# Side-chain swaps in an antibody Fv against a Wzt C-terminal domain-containing protein

The starting design is an antibody Fv that sits across the strands and adjoining loops of a bacterial Wzt C-terminal domain-containing protein. All structures and binding effects described here come from computation, not from experiment.

Target sequence: MKVEIFTLCDAATADAGGKLNILGSFDRINAAAIPVTHPLCALAIKLRFERLEEGQKRIRISFMDTDGTAVMPTLEAATQVSFPPGEHSVTACLVLQIQQIKLPNYGEYSIDLAVDGRHEASIPFFVRPPLGQETES

Starting design: VH: QVQLQQWGAGLLKPSETLSLTCAVYGGSIRNYYWSWIRQPPGKGLEWIGEILDRRRIKYNPSLKSRVTMSVDTSKNQFSLKVSSVTAADTAVYFCARQYNDPDSGNVWGKGTTVTVSS VL: QSVLTQPPSASGTPGQRVSISCSGSSSNIGTAFVWWYQQLPGTAPKLLIFANNERPSGVPDRFSGSKSGTSASLAISGLRSEDEADYYCAAAEASTGLMVFGTGTKVTVL

Modelled complex:
């Protein structure tokens, strides 16, 4: 399988026709102070499967700080992969709504994606002071 | 097929450090979540922790202060250390892979009996 | 740490149906997949049920799982002497991100 889309965004939808709509993808949260709570966002995920990978797929999402400490509860989801006649490759789209993420520190965070107990992808996001307030190194 | 072989010292004195190793055969250790689980005599199963890599480790909160897990990708092995053991740490310790395809990937080691003398 | 509650024992005669309950909360069974493990005496646990109600290859269809709200159930129909074992439910705890086991049920075949 391949991860074709895995992004944090302001909002996303997956329609019945299999289209994934992404509004405002981002990787940075500006916060004047910490700890900060981010009230609402989404994860947009598009996975590509080949013919031999048909069946139910279990998806696990973990949010962690630099030290690997969880910053919110682990999310679990399932999706069914089915192949129409004559199709050799299909995609599955998922949207996960994320509310009230509590971010204790500035710095780098990660979002990890596992499918059927295998780690498939990691994406970073960053909590920073607002532009113009960062100190020079 | 993936198979797990585990080893380590089975008899310890109080205050010693328990050290267990699990070797993965028939597959790569990389990109999988590996677990340690223990079972005291006549009691239920207790999850100790799970590890993906050096930065992605989850520990049971009741054990976190005394437990260290690690992965050695060059040896295809993962390990458990429990410091300052007491009689309460007497148990059978299992290594396992838990989040894989149930038909091909959910595997357990045979267990290592650890006794902490009183 | 959270615990999933199971009855300590269950029993039946060969051919009967035995059900094992597993009680949790909205933060574990209510939001996570339920797993069931069989542990024969002197052996490592073996996966019986995953994703609430699915069976791995090689697990007989007389084992079935279900989930409703914050509770789950394992049913063994057509009970056989070889089913005498300990049975554990498990689910991830959302607040900690850790897998937790149930307290275990010893099934005795009379």
């Amino acid at each position: 399988m391949k991860v074709e889309i895995f992004t944090l965004c302001d909002a996303a939808t997956a329609d019945a026709g299999g289209k994934l709509n992404i509004l405002g993808s981002f990787d940075r949260i500006n916060a004047a102070a910490i700890p900060v709570t981010h009230p609402l966002c989404a994860l947009a995920i598009k996975l590509r499967f080949e013919r031999l990978e048909e069946g139910q797929k279990r998806i696990r999402i973990s949010f962690m700080d630099t030290d690997g400490t969880a910053v919110m509860p682990t999310l679990e989801a399932a999706t069914q992969v089915s192949f129409p006649p004559g199709e050799h490759s299909v995609t599955a789209c998922l949207v996960l709504q994320i509310q009230q993420i509590k971010l204790p520190n500035y710095g780098e965070y990660s979002i990890d994606l596992a499918v059927d107990g295998r780690h498939e992808a990691s994406i970073p996001f960053f909590v920073r002071p607002p532009l113009g307030q960062e100190t020079e190194s | 097929q993936v198979q797990l072989q585990q080893w380590g010292a089975g008899l310890l004195k109080p205050s010693e450090t328990l050290s267990l190793t699990c070797a993965v055969y028939g597959g790569s250790i990389r990109n999988y979540y590996w677990s340690w689980i223990r079972q005291p005599p006549g009691k239920g199963l207790e999850w100790i922790g799970e590890i993906l890599d050096r930065r992605r480790i989850k520990y049971n909160p009741s054990l976190k202060s005394r437990v260290t897990m690690s992965v050695d990708t060059s040896k295809n092995q993962f390990s458990l250390k429990v410091s300052s053991v007491t009689a309460a740490d007497t148990a059978v310790y299992f290594c396992a892979r838990q989040y894989n395809d149930p038909d091909s990937g959910n595997v357990w080691g045979k267990g290592t009996t650890v006794t902490v003398s009183s | 740490q959270s615990v999933l509650t199971q009855p300590p024992s269950a029993s039946g005669t060969p051919g009967q149906r035995v059900s094992i309950s597993c009680s949790g909360s909205s933060s574990n069974i209510g939001t996570a997949f339920v797993w069931w493990y069989q542990q024969l005496p002197g052996t490592a646990p073996k996966l019986l049920i995953f994703a609430n109600n699915e069976r791995p290859s090689g697990v007989p269809d007389r084992f079935s799982g279900s989930k409703s709200g914050t509770s789950a159930s394992l049913a063994i129909s057509g009970l056989r002497s070889e089913d005498e074992a300990d049975y554990y439910c498990a689910a991830a705890e959302a607040s900690t991100g850790l897998m937790v086991f149930g307290t275990g049920t010893k099934v005795t075949v009379l």

Binder residues carry H: for the heavy chain or L: for the light chain, and unprefixed residues belong to the target. Numbering runs sequentially along each chain and follows no antibody scheme.

CDR-H1 lies against Arg118 and His119, while CDR-H2 reaches Met64, Asp112 and Ser122. CDR-H3 meets Arg58 and Arg60, and the light chain covers Arg58, Pro73 and the strand from Glu76 to Ala78. Each variant is built on the running best, initially this design, and compared with it.

## H:Y32Q + H:K58L

H:Tyr32 in CDR-H1 rests against Arg118, and H:Lys58 in CDR-H2 hydrogen-bonds to Thr74 near the like-charged Arg60. With glutamine and leucine in their places, the variant ranks worse and is dropped. Its pose is too uncertain to assign contacts. Any relief of charge repulsion may be outweighed by losing the ring or the hydrogen bond, but the swaps cannot be separated.

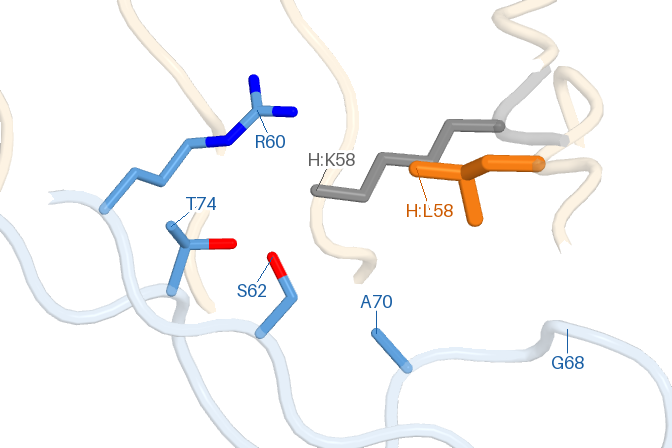
H:K58L near Arg60 and Thr74, with the old side chain gray, the new one orange and target residues blue. These views use one predicted model apiece and draw its polar contacts as dashes; the text follows the consensus of the predictions, so the two can differ.

## H:Y32G

Glycine removes the H:Tyr32 side chain that lies against Arg118. Computed binding goes down sharply, and the model cannot place the binder reliably. Aromatic rings stack well with arginine, so the particular fit of this tyrosine probably matters, although glycine may also loosen the loop.

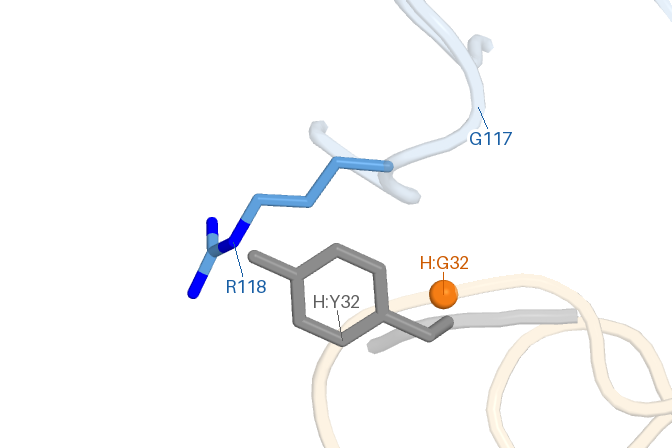
H:Y32G, laid onto the earlier design's pose, beside Gly117 and Arg118.

## H:N31G + H:D101S

H:Asn31 touches Arg118 and shares a backbone hydrogen bond with His119, while H:Asp101 in CDR-H3 only grazes Arg58 and Asp116. Changing them to glycine and serine is disfavored by the calculation. No dependable pose emerges. Glycine could still form the backbone bond, so lost side-chain contact, added flexibility or the missing acid near Arg58 are plausible causes.

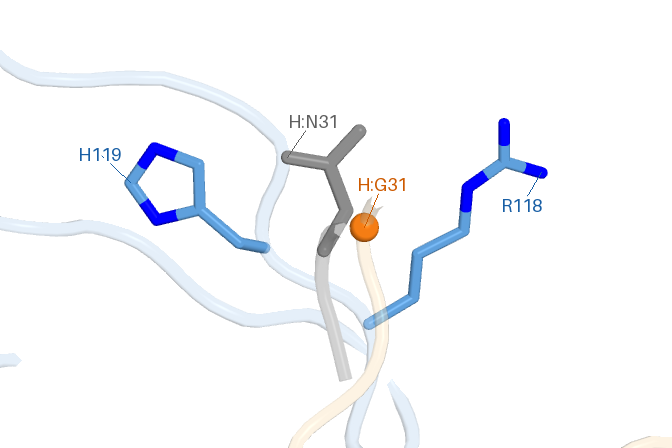
H:N31G beside Arg118 and His119.

## H:L52S

Serine replaces H:Leu52, the CDR-H2 residue that leans on His119. By the model, this variant is far less likely to bind. Its placement is unresolved, but a short polar side chain presumably cannot cover the histidine ring as leucine does.

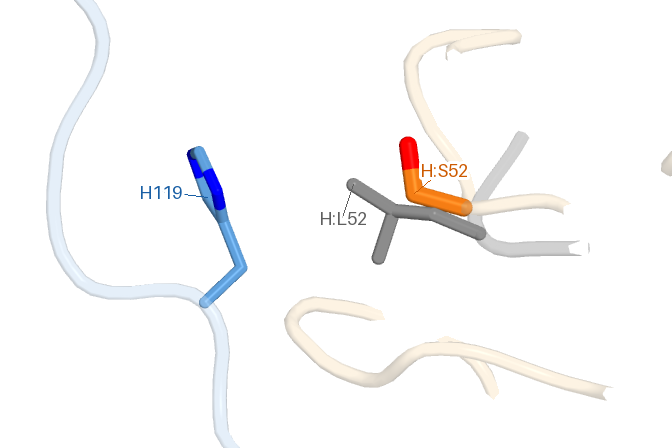
H:L52S next to His119.

## H:R56V

H:Arg56 in CDR-H2 lies against Met64 and Asp112, forms a salt bridge with that aspartate and hydrogen-bonds to Ser122. The swap to valine ranks worse, leaving the starting design as the running best. The new contacts are uncertain, but valine lacks arginine's reach, charge and hydrogen-bond donors, which likely explains the loss.

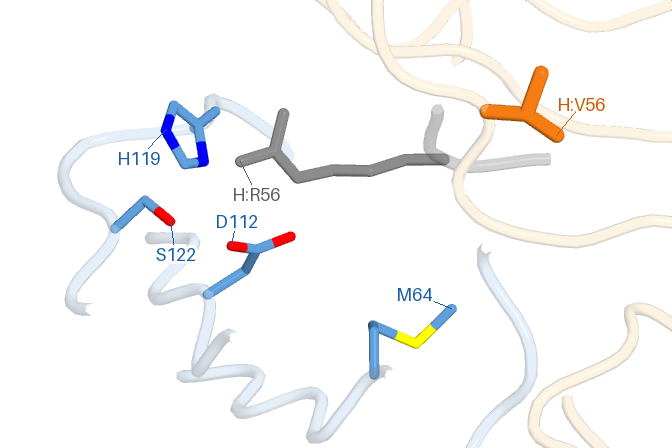
H:R56V among Met64, Asp112, His119 and Ser122.

## H:N100D

H:Asn100 in CDR-H3, linked to Arg58 by a backbone hydrogen bond, becomes aspartate. Computed binding goes up by a large margin, and this variant becomes the running best. H:Asp100 makes only marginal contact with Arg58, so direct contacts do not explain the gain. A negative charge of nearly unchanged shape may suit the positive surroundings of Arg58 and Arg118.

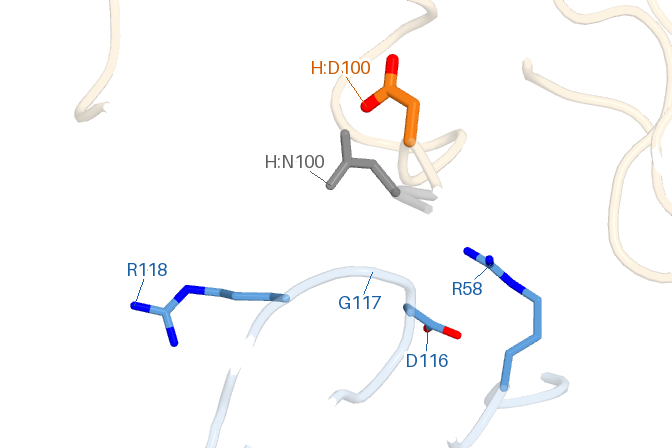
H:N100D with Arg58, Asp116, Gly117 and Arg118.

## H:I57E + L:A92T

H:Ile57 in CDR-H2 just brushes Gly68, and L:Ala92 in CDR-L3 scarcely reaches Glu76. The variant with glutamate and threonine at these positions ranks better, and both swaps join H:N100D in the running best.

H:Glu57 has no lasting contact with the target. L:Thr92 hydrogen-bonds to Glu76, and nearby L:Ala94 gains a backbone-to-backbone hydrogen bond with Thr74. A small hydroxyl side chain is a plausible match for the acid, but neither swap is tested alone, so the gain belongs to the pair.

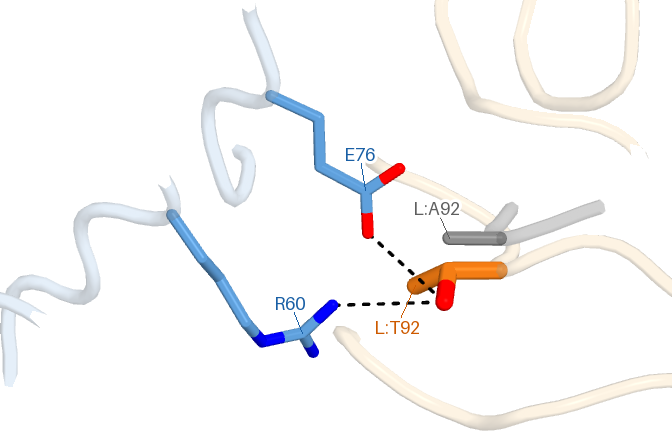
L:A92T near Arg60 and Glu76.

## H:Y32W

Tryptophan puts a larger aromatic group where H:Tyr32 meets Arg118. The calculation strongly disfavors it. H:Trp32 still lies against Arg118 and also reaches Gly117, so the contacts offer no clear explanation. Together with the glutamine and glycine variants, this suggests a need for tyrosine's specific size or its hydroxyl.

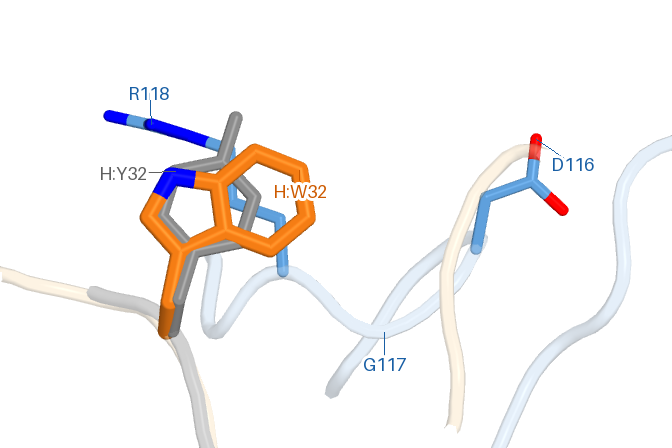
H:Y32W beside Asp116, Gly117 and Arg118.

## H:Y99G + H:D100R

In the running best, H:Tyr99 and H:Asp100 each make a backbone hydrogen bond with Arg58, and the tyrosine both rests on and hydrogen-bonds to Arg60. Swapping them for glycine and arginine sends computed binding steeply down.

H:Gly99 merely skims Asp116 and Gly117. H:Arg100 contacts Asp116 and hydrogen-bonds to its backbone and that of Gln56, but comes close to the positive Lys57. L:Ala51 also loses contact with Arg58. Uncovering Arg60 and reversing the charge beside basic residues may both contribute.

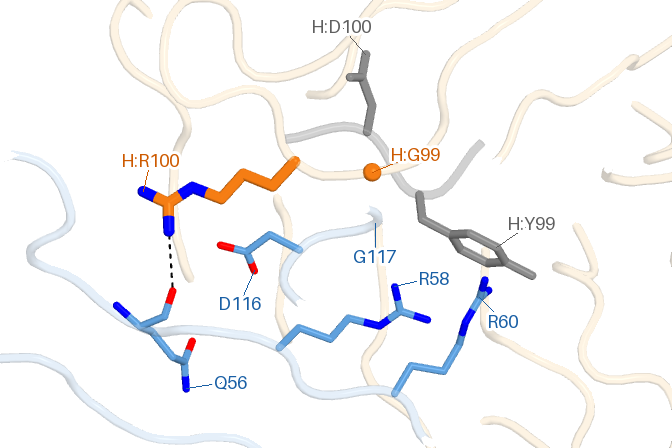
H:Y99G + H:D100R with Gln56, Arg58, Arg60 and Asp116.

## H:P102W + L:F33K

Tryptophan replaces H:Pro102, which lightly touches Arg58, and lysine replaces L:Phe33 in CDR-L1. The phenylalanine covers Arg58, Glu76, Ala77 and Ala78 and has a backbone hydrogen bond to Glu76. This variant ranks far worse, with no trustworthy pose. Lysine trades a broad nonpolar face for a positive charge near Arg58, and tryptophan may reshape CDR-H3; either could be responsible.

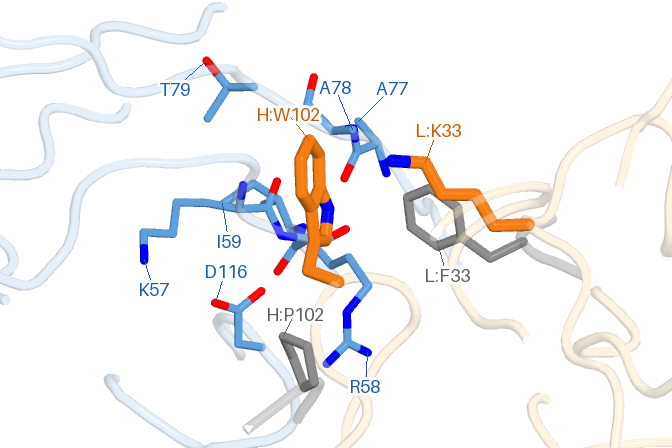
H:P102W + L:F33K, laid onto the earlier design's pose, near Arg58, Ala77, Ala78 and Asp116.

## H:N31R + L:T92E

H:Asn31 now contacts both Arg118 and His119, keeping its backbone bond to the latter, and L:Thr92 hydrogen-bonds to Glu76. With arginine and glutamate substituted, the model finds the variant much less likely to bind.

H:Arg31 retains the backbone bond but sets its charge against Arg118. L:Glu92 forms a salt bridge with Arg60 and a hydrogen bond with Thr74, yet lies near the acidic Glu76. H:Asp101 gains a backbone bond to Asp116, while L:Ala94 loses its bond to Thr74 and L:Ala51 leaves Arg58. Repulsion at one or both sites may outweigh the added bonds.

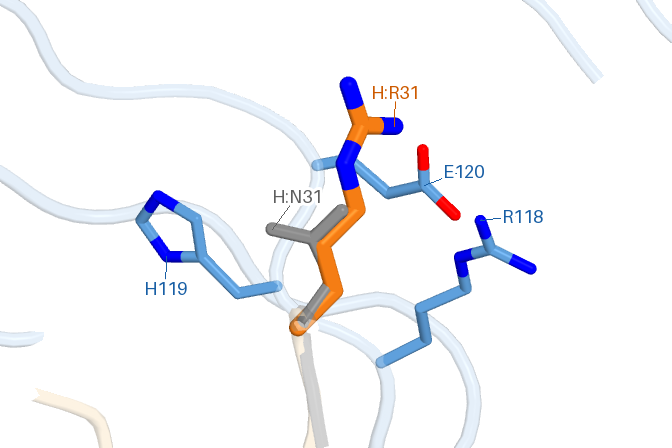
H:N31R beside Arg118, His119 and Glu120.

## L:T92D

Here the only change is aspartate in place of L:Thr92, the hydrogen-bond partner of Glu76. Computed binding goes down. Like glutamate, L:Asp92 forms a salt bridge with Arg60 while sitting close to Glu76. L:Phe33 loses Ala78, and the backbone bond between L:Ala94 and Thr74 again disappears. An acid here seems unable to engage Arg60 without meeting Glu76 and disturbing neighboring contacts.

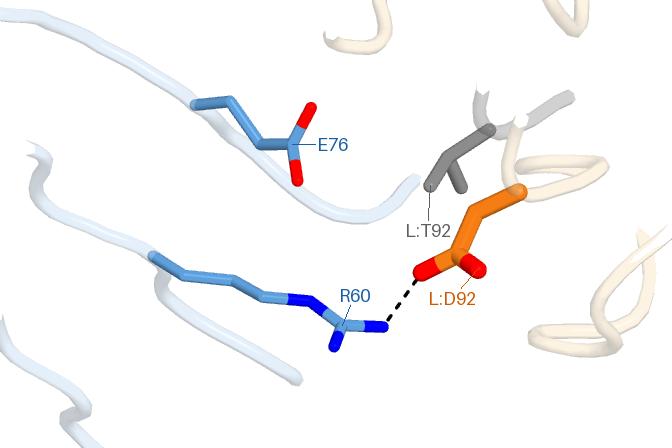
L:T92D with Arg60 and Glu76.

## L:F33W

Tryptophan enlarges the ring of L:Phe33, which spans Arg58 and Glu76 through Ala78. The swap is heavily disfavored by the calculation, and the binder's position becomes uncertain. Aromatic character alone appears insufficient, perhaps because the larger indole does not fit the space that phenylalanine occupies.

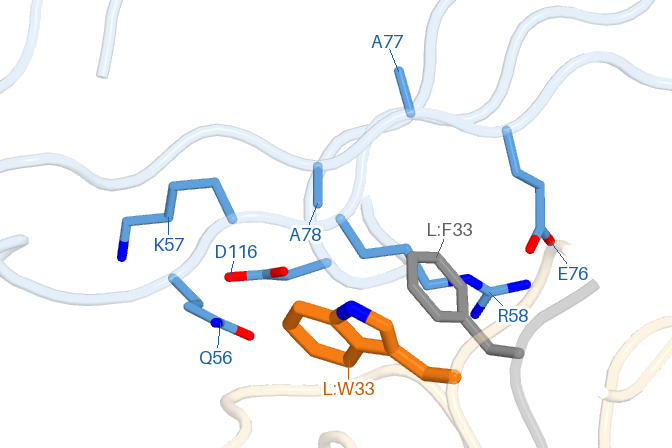
L:F33W near Arg58, Glu76, Ala77 and Ala78.

## L:F33D

Aspartate puts a small acid where L:Phe33 covers Arg58 and the neighboring strand. The variant ranks far worse and yields no reliable contacts. Any attraction to Arg58 apparently fails to make up for the lost ring and a likely repulsion from Glu76. All the replacements tried here are consistent with a need for a flat, nonpolar group of phenylalanine's size.

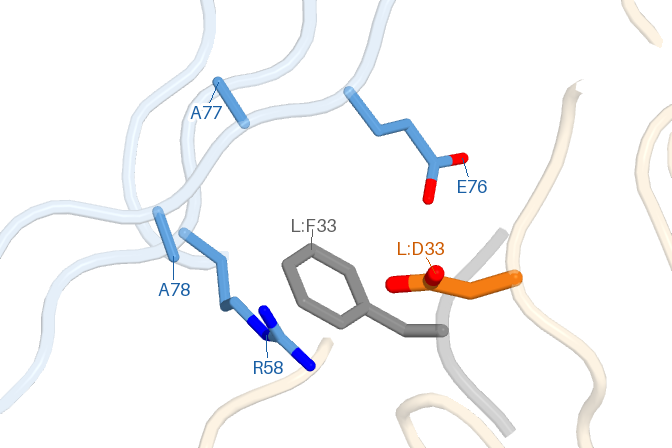
L:F33D beside Arg58 and Glu76 through Ala78.

## H:Y33F + H:L52I

H:Tyr33 and H:Leu52 both lie against His119 in the running best. Phenylalanine removes the hydroxyl of the first, and isoleucine moves the branch point of the second. Computed binding drops markedly.

Both new residues still touch His119, and H:Phe33 adds Ala114 and Gly117. H:Arg54 gains contact with His119, and H:Tyr99 shifts its packing from Arg60 to Asp116. H:Arg56 exchanges its Ser122 hydrogen bond for one to Ser110 and loses its packing against Asp112. These conservative swaps may reseat the heavy chain, although the contacts single out no cause.

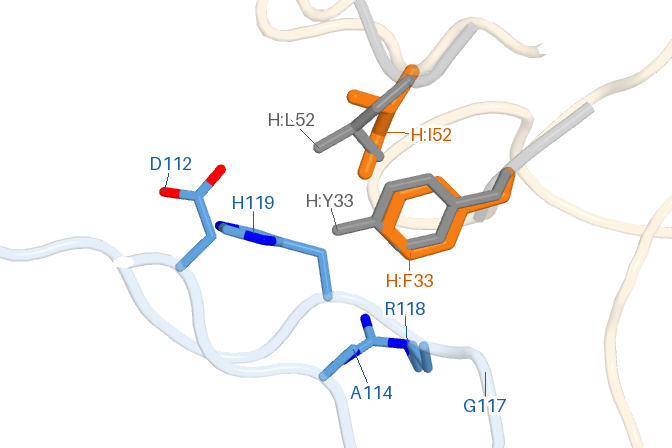
H:Y33F + H:L52I with Asp112, Ala114, Gly117 and His119.

## H:Y99H + L:S95R

Histidine replaces H:Tyr99, which engages Arg58 and Arg60, and arginine replaces L:Ser95, which has a glancing contact with Pro73. By the model, binding is far less likely, and the pose is poorly defined. As with glycine, the loss may reflect removal of tyrosine's ring and hydrogen bond at Arg60, but the bulky new charge in CDR-L3 could also contribute.

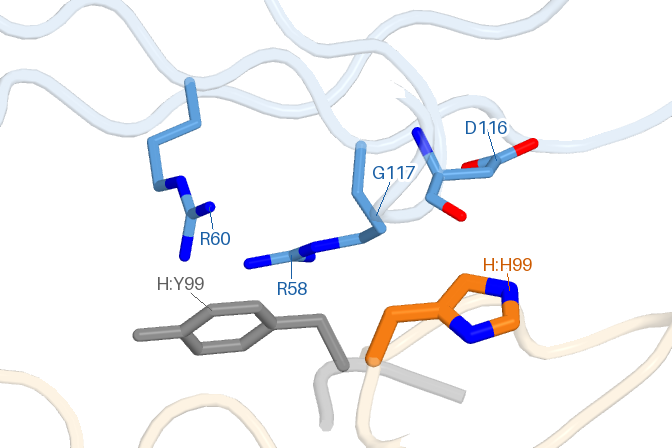
H:Y99H near Arg58, Arg60, Asp116 and Gly117.

## L:A32M

L:Ala32 in CDR-L1, only faintly in contact with Glu76, becomes methionine. The calculation favors this variant, and it becomes the running best.

L:Met32 lies against Thr74 and Glu76, suggesting that its flexible, uncharged side chain covers surface beyond alanine's reach. L:Thr92 gives up its Glu76 hydrogen bond and settles against Arg60. H:Arg56 gains a hydrogen bond to Ser110 and loses packing against Asp112 while keeping the salt bridge, and H:Tyr33 no longer rests on His119.

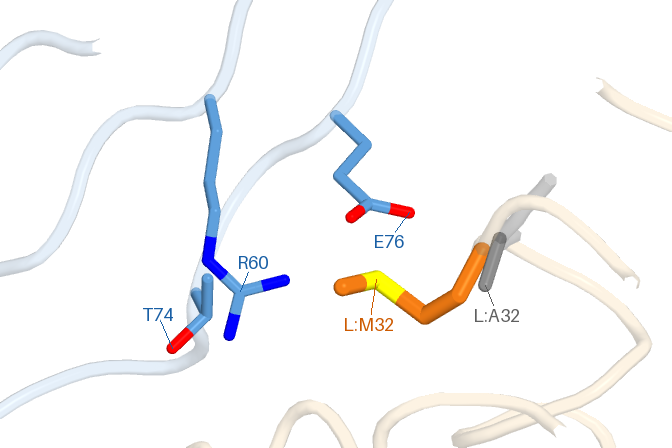
L:A32M with Arg60, Thr74 and Glu76.

## H:I57E + H:N100D + L:A32M + L:A92T

The overall best design carries these four swaps. It ranks far better than the starting design, and its interface is predicted with confidence.

Final design: VH: QVQLQQWGAGLLKPSETLSLTCAVYGGSIRNYYWSWIRQPPGKGLEWIGEILDRRREKYNPSLKSRVTMSVDTSKNQFSLKVSSVTAADTAVYFCARQYDDPDSGNVWGKGTTVTVSS VL: QSVLTQPPSASGTPGQRVSISCSGSSSNIGTMFVWWYQQLPGTAPKLLIFANNERPSGVPDRFSGSKSGTSASLAISGLRSEDEADYYCAATEASTGLMVFGTGTKVTVL

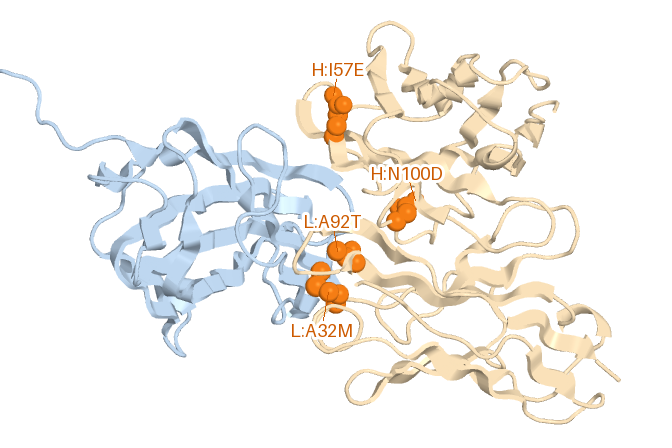
The whole final complex, with the target pale blue, the binder pale orange and side chains that differ from the start as orange spheres.

## What the target wants from a binder

The predictions favor closely fitted rings against the target's arginines: H:Tyr32 at Arg118, H:Tyr99 at Arg60, and L:Phe33 across Arg58 and Glu76 through Ala78. They also favor nonpolar H:Leu52 on His119 and the long, positive H:Arg56 at Asp112. H:Asn31 and L:Ala94 add backbone hydrogen bonds to His119 and Thr74. The evidence for keeping H:Asn31 and H:Tyr99 comes only from paired swaps.

Around this core, computed binding benefits from an acid at H:100, near Arg58, and a longer nonpolar side chain at L:32, over Thr74 and Glu76. A small, neutral, polar residue appears to suit L:92, between Arg60 and Glu76, although its gain is shared with H:I57E.

The predictions disfavor shrinking or enlarging the rings at H:32 and L:33, and shortening H:Leu52 or H:Arg56. Even the conservative pair of swaps at His119 ranks far worse. Variants that add a positive charge beside Arg118 or Lys57, or an acid beside Glu76, also lose computed binding, even when they form new hydrogen bonds or a salt bridge.